# Side chain by side chain: a nanobody against an SH3 domain protein

The starting design is a 121-residue nanobody that rests its three binding loops, CDR1 to CDR3, against several strands and a proline-rich tail of its target. That target is the histone acetyltransferase Rv0428c-like SH3 domain-containing protein from Micrococcaceae, or possibly one domain of it.

Target sequence: MLNIDDLRPGDRVVLRYRLDQPAPTGHGETLTDALGEIVTVTETSVSVQTRREVVTVKRSRITHAKRVPPPPPRRARRPQQQ

Starting nanobody: QVQLVETGGGLVQPGGSLRLSCTASGYTDYYLASNWVRQAPGKGLEWLSGIDGLDGSIYYVDSVKGRFTISRDNAKNTLYLQMNSLQPDDTAVYFCARSFFPGSPGLMDYWGQGTQVTVSS

Predicted structure:
Amino acid sequence: MLNIDDLRPGDRVVLRYRLDQPAPTGHGETLTDALGEIVTVTETSVSVQTRREVVTVKRSRITHAKRVPPPPPRRARRPQQQ
Amino acid sequence: QVQLVETGGGLVQPGGSLRLSCTASGYTDYYLASNWVRQAPGKGLEWLSGIDGLDGSIYYVDSVKGRFTISRDNAKNTLYLQMNSLQPDDTAVYFCARSFFPGSPGLMDYWGQGTQVTVSS
Repeated sequence: MLNIDDLRPGDRVVLRYRLDQPAPTGHGETLTDALGEIVTVTETSVSVQTRREVVTVKRSRITHAKRVPPPPPRRARRPQQQ
Repeated sequence: QVQLVETGGGLVQPGGSLRLSCTASGYTDYYLASNWVRQAPGKGLEWLSGIDGLDGSIYYVDSVKGRFTISRDNAKNTLYLQMNSLQPDDTAVYFCARSFFPGSPGLMDYWGQGTQVTVSS
């Protein structure tokens, strides 16, 4: 488990965090994950560039964080047999 | 693209045991957590157990601790669930799944097709 204070721009991470809006009465909190590269760290938030968008997460909502290795290099697509 | 295939389900008497296997084929990032999840008839998904992909930490839901044991063989790309002391309430379709952290069935990125386990006299 990564210490949140060690997060730096350029780190590739996955963050699990609580969403801001739990369901109305009778529902529990929801969690979600963001995988990507950290672009900004402030005292209150961490912003992660995912494949689709930049996700900004309040540090107080982060439940899990870890650095992940870069994906393996992609090769050219192999000839298709399907 | 990863493909997950569960095997080992079947019919067993109360008190019996089964060992489920989940074989992965295709590329899978080793840092993904491996999970077992079940769905009983007419019910939602229940996470049972998981192994973190990076540090190997193992977790269980309280209702299966002491009865179920998760393990893996990375050389075979196979995840196992040993289930002992099975009771009728364990009847369900059992799935293996991958996620970034163990737990939370709504956050699984890859699912197997499931294998039926039926505990009945």

Numbering runs sequentially along each chain, without an antibody scheme. In CDR3, Phe100 and Phe101 lie on the strands around target Val14. CDR2 pairs Asp52 with target Lys66 in a salt bridge, and the CDR1 tyrosines lean on the tail. All structures and binding effects here are computed, and would need experiments to confirm them.

## 1. Positions 31 and 106

The first candidate changes tyrosine 31 to isoleucine and glycine 106 to tyrosine. Tyr31 touches target Val68 and Pro69 and makes a backbone hydrogen bond to Lys66, while Gly106 has no lasting contact.

The result is a predicted gain, and both substitutions are kept. Ile31 meets target Leu35 and Val68, and Tyr106 reaches target His27. Either a better hydrophobic fit or the added ring contact could be responsible.

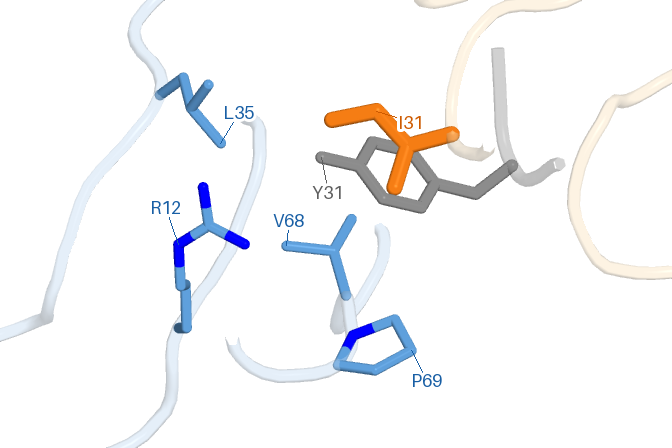
Tyrosine 31 to isoleucine near target Leu35, Val68 and Pro69, with the old side chain gray, the new one orange and the target blue. These views use one predicted model apiece and draw its polar contacts as dashes; only those that persist from model to model count as bonds in the text.

## 2. Positions 100 and 101

Next come phenylalanine 100 to tyrosine and phenylalanine 101 to isoleucine. Phe100 covers target Val14, Asp33 and Leu35, while Phe101 sits among target Met1, Val14, Arg16 and His64 through Lys66.

The calculation strongly disfavors the pair, which is dropped. No reliable binding position emerges, so it is only an inference that these sites need the shape of phenylalanine.

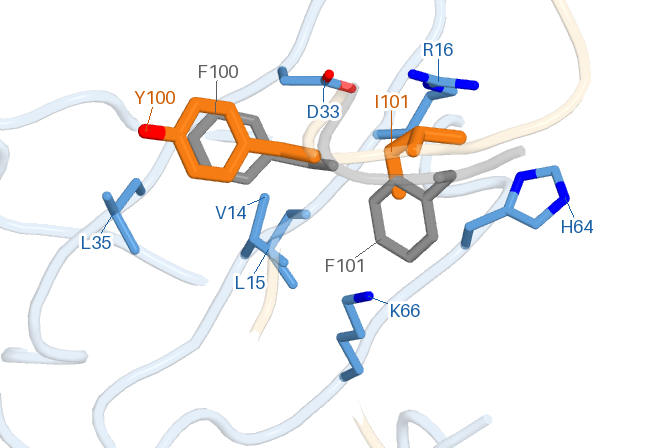
Phenylalanine 100 to tyrosine and phenylalanine 101 to isoleucine, overlaid on the earlier pose near target Val14 and Arg16.

## 3. Position 54

Changing leucine 54 to aspartate replaces a CDR2 side chain that touches target Lys66, Val68 and Pro69.

This is predicted to weaken binding, so leucine stays. Asp54 forms a salt bridge with target Lys66, but the nanobody shifts and its Tyr30 loses hydrogen bonds to the tail. The charge pair apparently cannot repay the lost contacts.

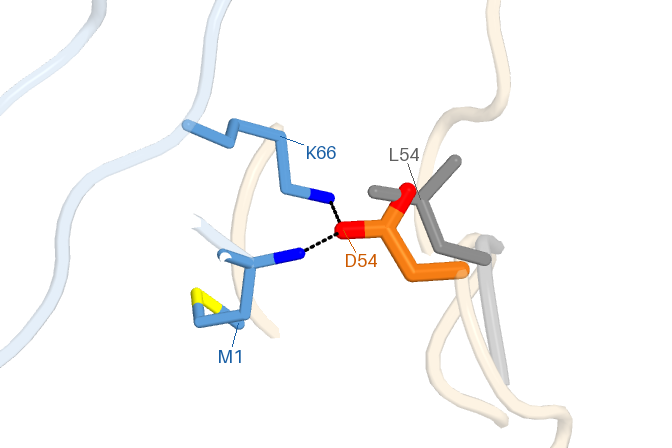
Leucine 54 to aspartate near target Met1 and Lys66, with the old binder overlaid on the new pose.

## 4. Position 104

This candidate takes serine 104 to tryptophan, replacing a hydrogen bond partner of target Arg16.

Predicted binding is about the same, and the substitution is not kept. Trp104 rests on target Leu31, perhaps an even trade of a polar contact for a greasy one.

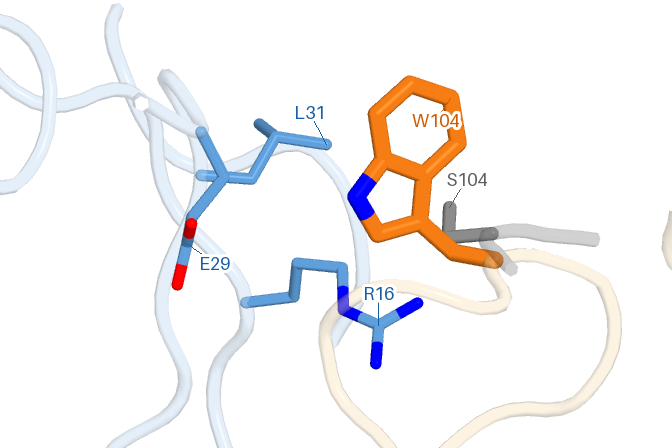
Serine 104 to tryptophan beside target Arg16, Glu29 and Leu31.

## 5. Positions 101 and 104

Phenylalanine 101 to leucine is paired with serine 104 to glutamate. Both original residues contact target Arg16, and the ring also reaches His64 and Ala65.

A predicted loss leaves the best design so far unchanged. Leu101 no longer touches target His64 or Ala65, while Glu104 lies against target Arg16 and Leu31. Leucine may underfill the site, though this pair alone cannot show that.

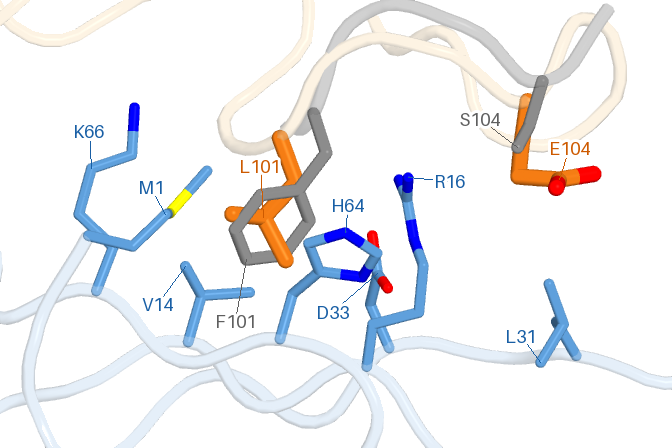
Phenylalanine 101 to leucine and serine 104 to glutamate near target Arg16, Leu31 and His64.

## 6. Position 104

Now serine 104 to glutamate comes alone, again replacing the hydroxyl that bonds to target Arg16.

It is favored by the calculation and carried forward. Glu104 lies along target Arg16 and Leu31, probably helped by its length and a charge that complements arginine, although no salt bridge appears. This points to Leu101 as the liability in candidate 5.

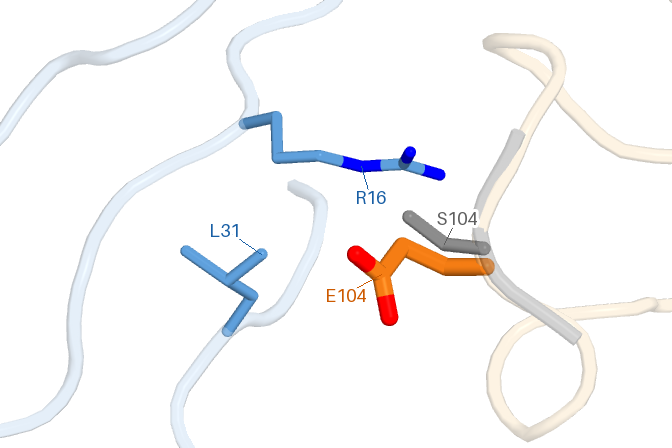
Serine 104 to glutamate beside target Arg16 and Leu31.

## 7. Positions 30 and 55

Here the substitutions are tyrosine 30 to phenylalanine and aspartate 55 to glutamate. Tyr30 leans on target Pro69, and Asp55 has no consistent partner.

The predicted loss is large, and neither is kept. The nanobody cannot be placed with confidence, and the old contacts do not explain why such modest changes cost so much.

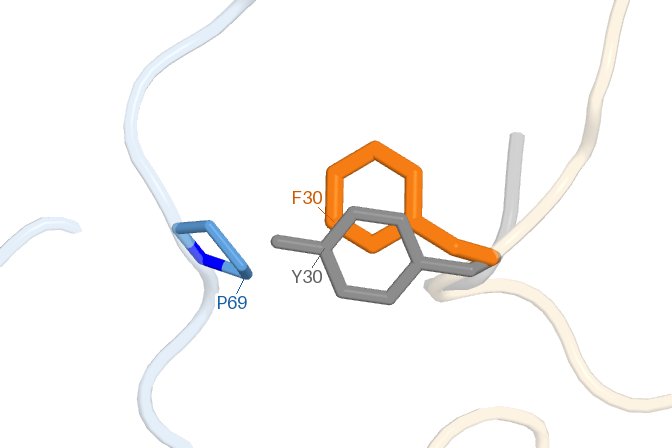
Tyrosine 30 to phenylalanine, overlaid on the earlier pose beside target Pro69.

## 8. Positions 30 and 109

Tyrosine 30 to isoleucine replaces the same ring on target Pro69. Alongside it, aspartate 109 to leucine alters a CDR3 residue with no regular target contact.

The pair is predicted to strengthen binding greatly, giving a new best design so far. The nanobody shifts, and Ile30 settles on target Leu35 and Val68. Its Pro102 gains a backbone hydrogen bond to target Arg16, while its Asp52 loses the salt bridge.

A branched hydrocarbon plausibly suits that hydrophobic patch. Leu109 still has no steady partner, but it could influence loop shape, so the credit cannot be divided.

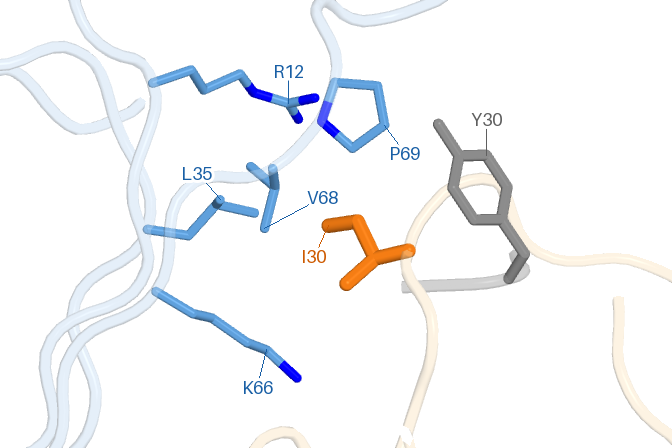
Tyrosine 30 to isoleucine near target Leu35, Val68 and Pro69.

## 9. Positions 101 and 104

This candidate combines phenylalanine 101 to glutamate with glutamate 104 to arginine. Both existing side chains lie against target Arg16.

It is strongly disfavored by the calculation and set aside, with no dependable pose. Burying a charge in the ring's site is probably costly, and Arg104 may repel the target's arginine.

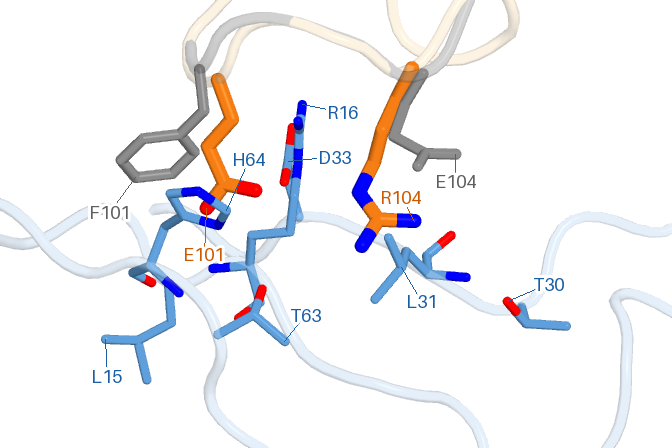
Phenylalanine 101 to glutamate and glutamate 104 to arginine, overlaid on the earlier pose near target Arg16, Leu31 and His64.

## 10. Positions 27 and 100

Tyrosine 27 to methionine accompanies phenylalanine 100 to proline. Tyr27 only grazes target Arg77, whereas Phe100 covers the strands and bonds through its backbone to target Lys66.

A large predicted loss rules out the pair, and its placement is uncertain. Proline lacks both the aromatic ring and a backbone NH, making it the likelier culprit.

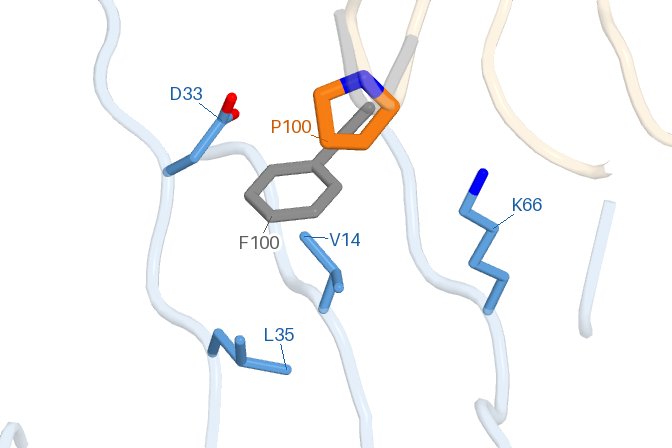
Phenylalanine 100 to proline, overlaid on the earlier pose near target Val14, Leu35 and Lys66.

## 11. Positions 101 and 107

The substitutions are phenylalanine 101 to tyrosine and leucine 107 to tyrosine. Phe101 occupies its site by target Val14 and His64, and Leu107 touches target Leu31 and Thr32.

They are predicted to weaken binding sharply and are discarded. No convincing complex forms in the model, possibly because one or both sites lack room for a larger, more polar group.

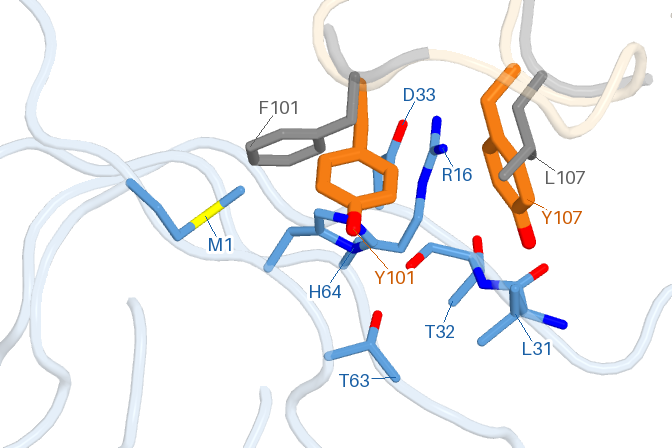
Phenylalanine 101 and leucine 107 to tyrosine, overlaid on the earlier pose near target Leu31, Thr32 and His64.

## 12. Position 106

Returning tyrosine 106 to glycine removes a ring that now contacts target His27 and Glu29.

The predicted loss is large, so tyrosine remains. Gly106 merely brushes target Glu29. This single substitution shows that Tyr106 matters in the current design, probably by covering the target loop and perhaps by limiting CDR3 flexibility.

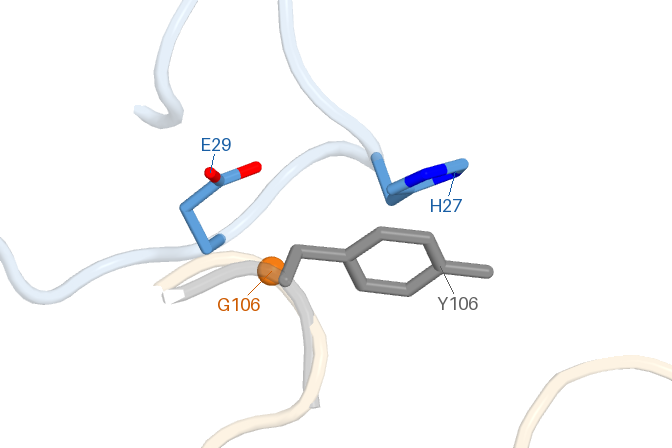
Tyrosine 106 to glycine beside target His27 and Glu29.

## 13. Positions 101 and 104

Phenylalanine 101 to asparagine comes with glutamate 104 to valine, again replacing two neighbors of target Arg16.

The calculation heavily disfavors this candidate, and it is dropped. With no trustworthy pose to inspect, a reasonable guess is that small, polar asparagine cannot replace the ring, while valine gives up a helpful charge.

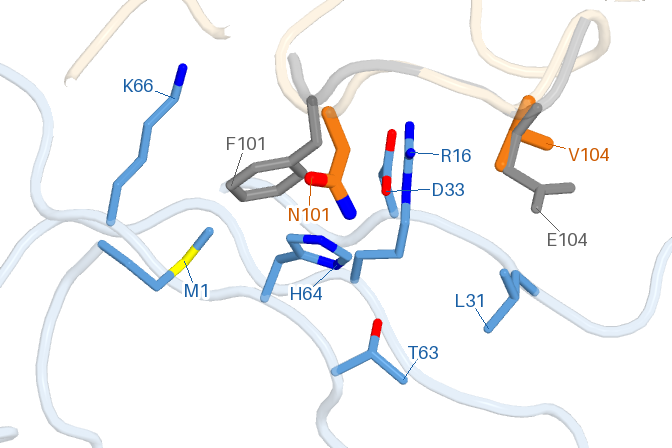
Phenylalanine 101 to asparagine and glutamate 104 to valine, overlaid on the earlier pose near target Arg16, Leu31 and His64.

## 14. Positions 55 and 107

Aspartate 55 to glycine and leucine 107 to glycine remove two side chains. Asp55 skims target Met1, and Leu107 rests on target Leu31 and Thr32.

The outcome is a large predicted loss, and neither change survives. The binding position is unresolved, but lost leucine packing and looser loops are plausible causes.

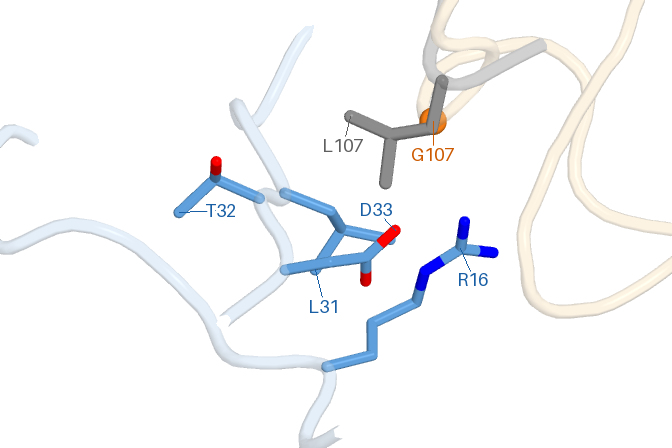
Leucine 107 to glycine near target Leu31 and Thr32.

## 15. Positions 102 and 106

Proline 102 to leucine is combined with tyrosine 106 to phenylalanine. Pro102 makes a backbone hydrogen bond to target Arg16, and Tyr106 spans target His27 and Glu29.

Binding is predicted to weaken substantially, so both are rejected. Leu102 keeps the bond, but Phe106 loses target Glu29, and the binder's Ile30 loses target Val68. The cost may lie in giving up proline's rigidity, tyrosine's hydroxyl or both.

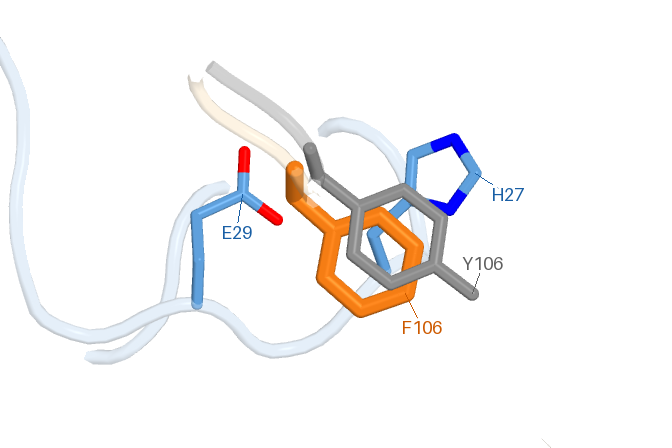
Tyrosine 106 to phenylalanine beside target His27 and Glu29.

## 16. Position 106

Tyrosine 106 to arginine puts a positive charge where the ring meets target His27 and Glu29.

This is disfavored by the calculation, and tyrosine stays. Arg106 only glances off target Thr30 and forms no salt bridge with Glu29, suggesting that a flexible charged chain is a poor stand-in for the ring.

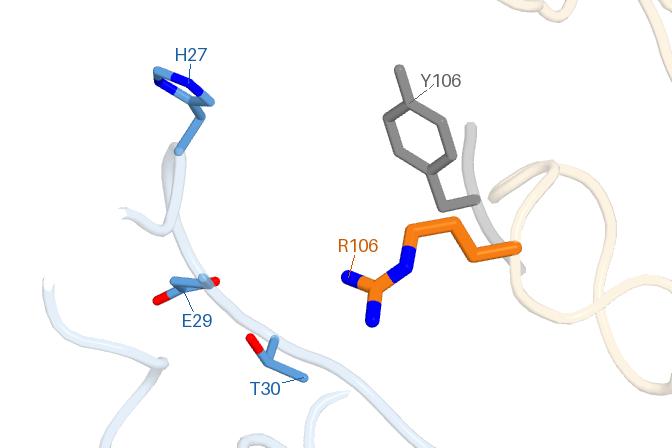
Tyrosine 106 to arginine near target His27, Glu29 and Thr30.

## 17. Positions 54 and 100

Leucine 54 to aspartate now joins phenylalanine 100 to threonine. Leu54 touches target Lys66, and Phe100 covers target Val14, Asp33 and Leu35.

The pair brings a predicted loss and is not adopted. Asp54 forms its salt bridge with target Lys66, and Thr100 hydrogen bonds to target Arg16 and Asp33 but loses Leu35. As in candidate 3, new polar bonds seem insufficient to offset what is lost.

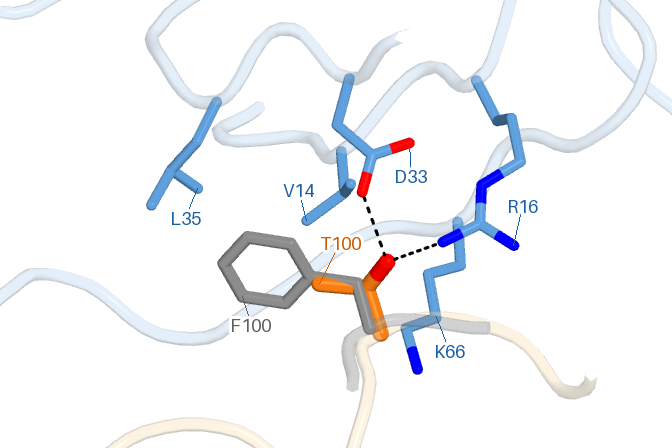
Phenylalanine 100 to threonine near target Val14, Arg16, Asp33 and Leu35.

## 18. Positions 106 and 107

Tyrosine 106 to histidine and leucine 107 to isoleucine replace the residues covering target His27, Glu29, Leu31 and Thr32.

The calculation strongly disfavors them, and the best design so far stands. His106 keeps both partners, while Ile107 trades target Thr32 for Arg16 and Glu29. These contacts do not explain so large a loss.

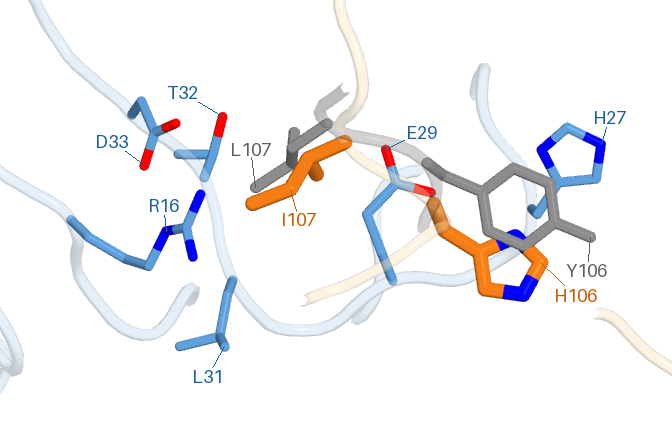
Tyrosine 106 to histidine and leucine 107 to isoleucine near target Arg16, His27, Glu29 and Leu31.

## What this target wants

Candidate 8 is the overall best, with a confidently modelled interface and a large predicted gain over the start. It carries Ile30, Ile31, Glu104, Tyr106 and Leu109.

Final nanobody: QVQLVETGGGLVQPGGSLRLSCTASGYTDIILASNWVRQAPGKGLEWLSGIDGLDGSIYYVDSVKGRFTISRDNAKNTLYLQMNSLQPDDTAVYFCARSFFPGEPYLMLYWGQGTQVTVSS

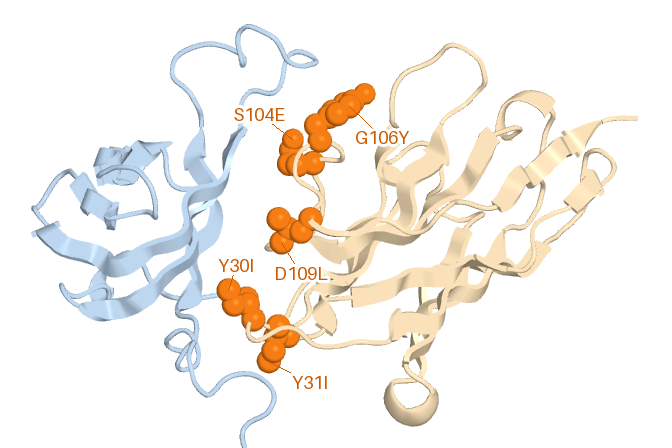
The final complex, with the target pale blue, the binder pale orange and side chains that differ from the start as orange spheres.

The predictions favor a core of phenylalanines at binder positions 100 and 101, covering the strands around target Val14, with backbone hydrogen bonds to target Lys66 and Arg16. Beside that core, they favor glutamate at 104 against target Arg16, tyrosine at 106 across target His27 and Glu29, and leucine at 54 against target Lys66.

Paired substitutions give less direct support to isoleucines at 30 and 31 near target Leu35 and Val68, proline at 102, and leucine at 107 on target Leu31 and Thr32.

The calculations argue against replacing Tyr106 or trading hydrophobic packing for an extra salt bridge. They also favor leaving the two phenylalanines alone, since every candidate that alters either one is predicted to bind more weakly.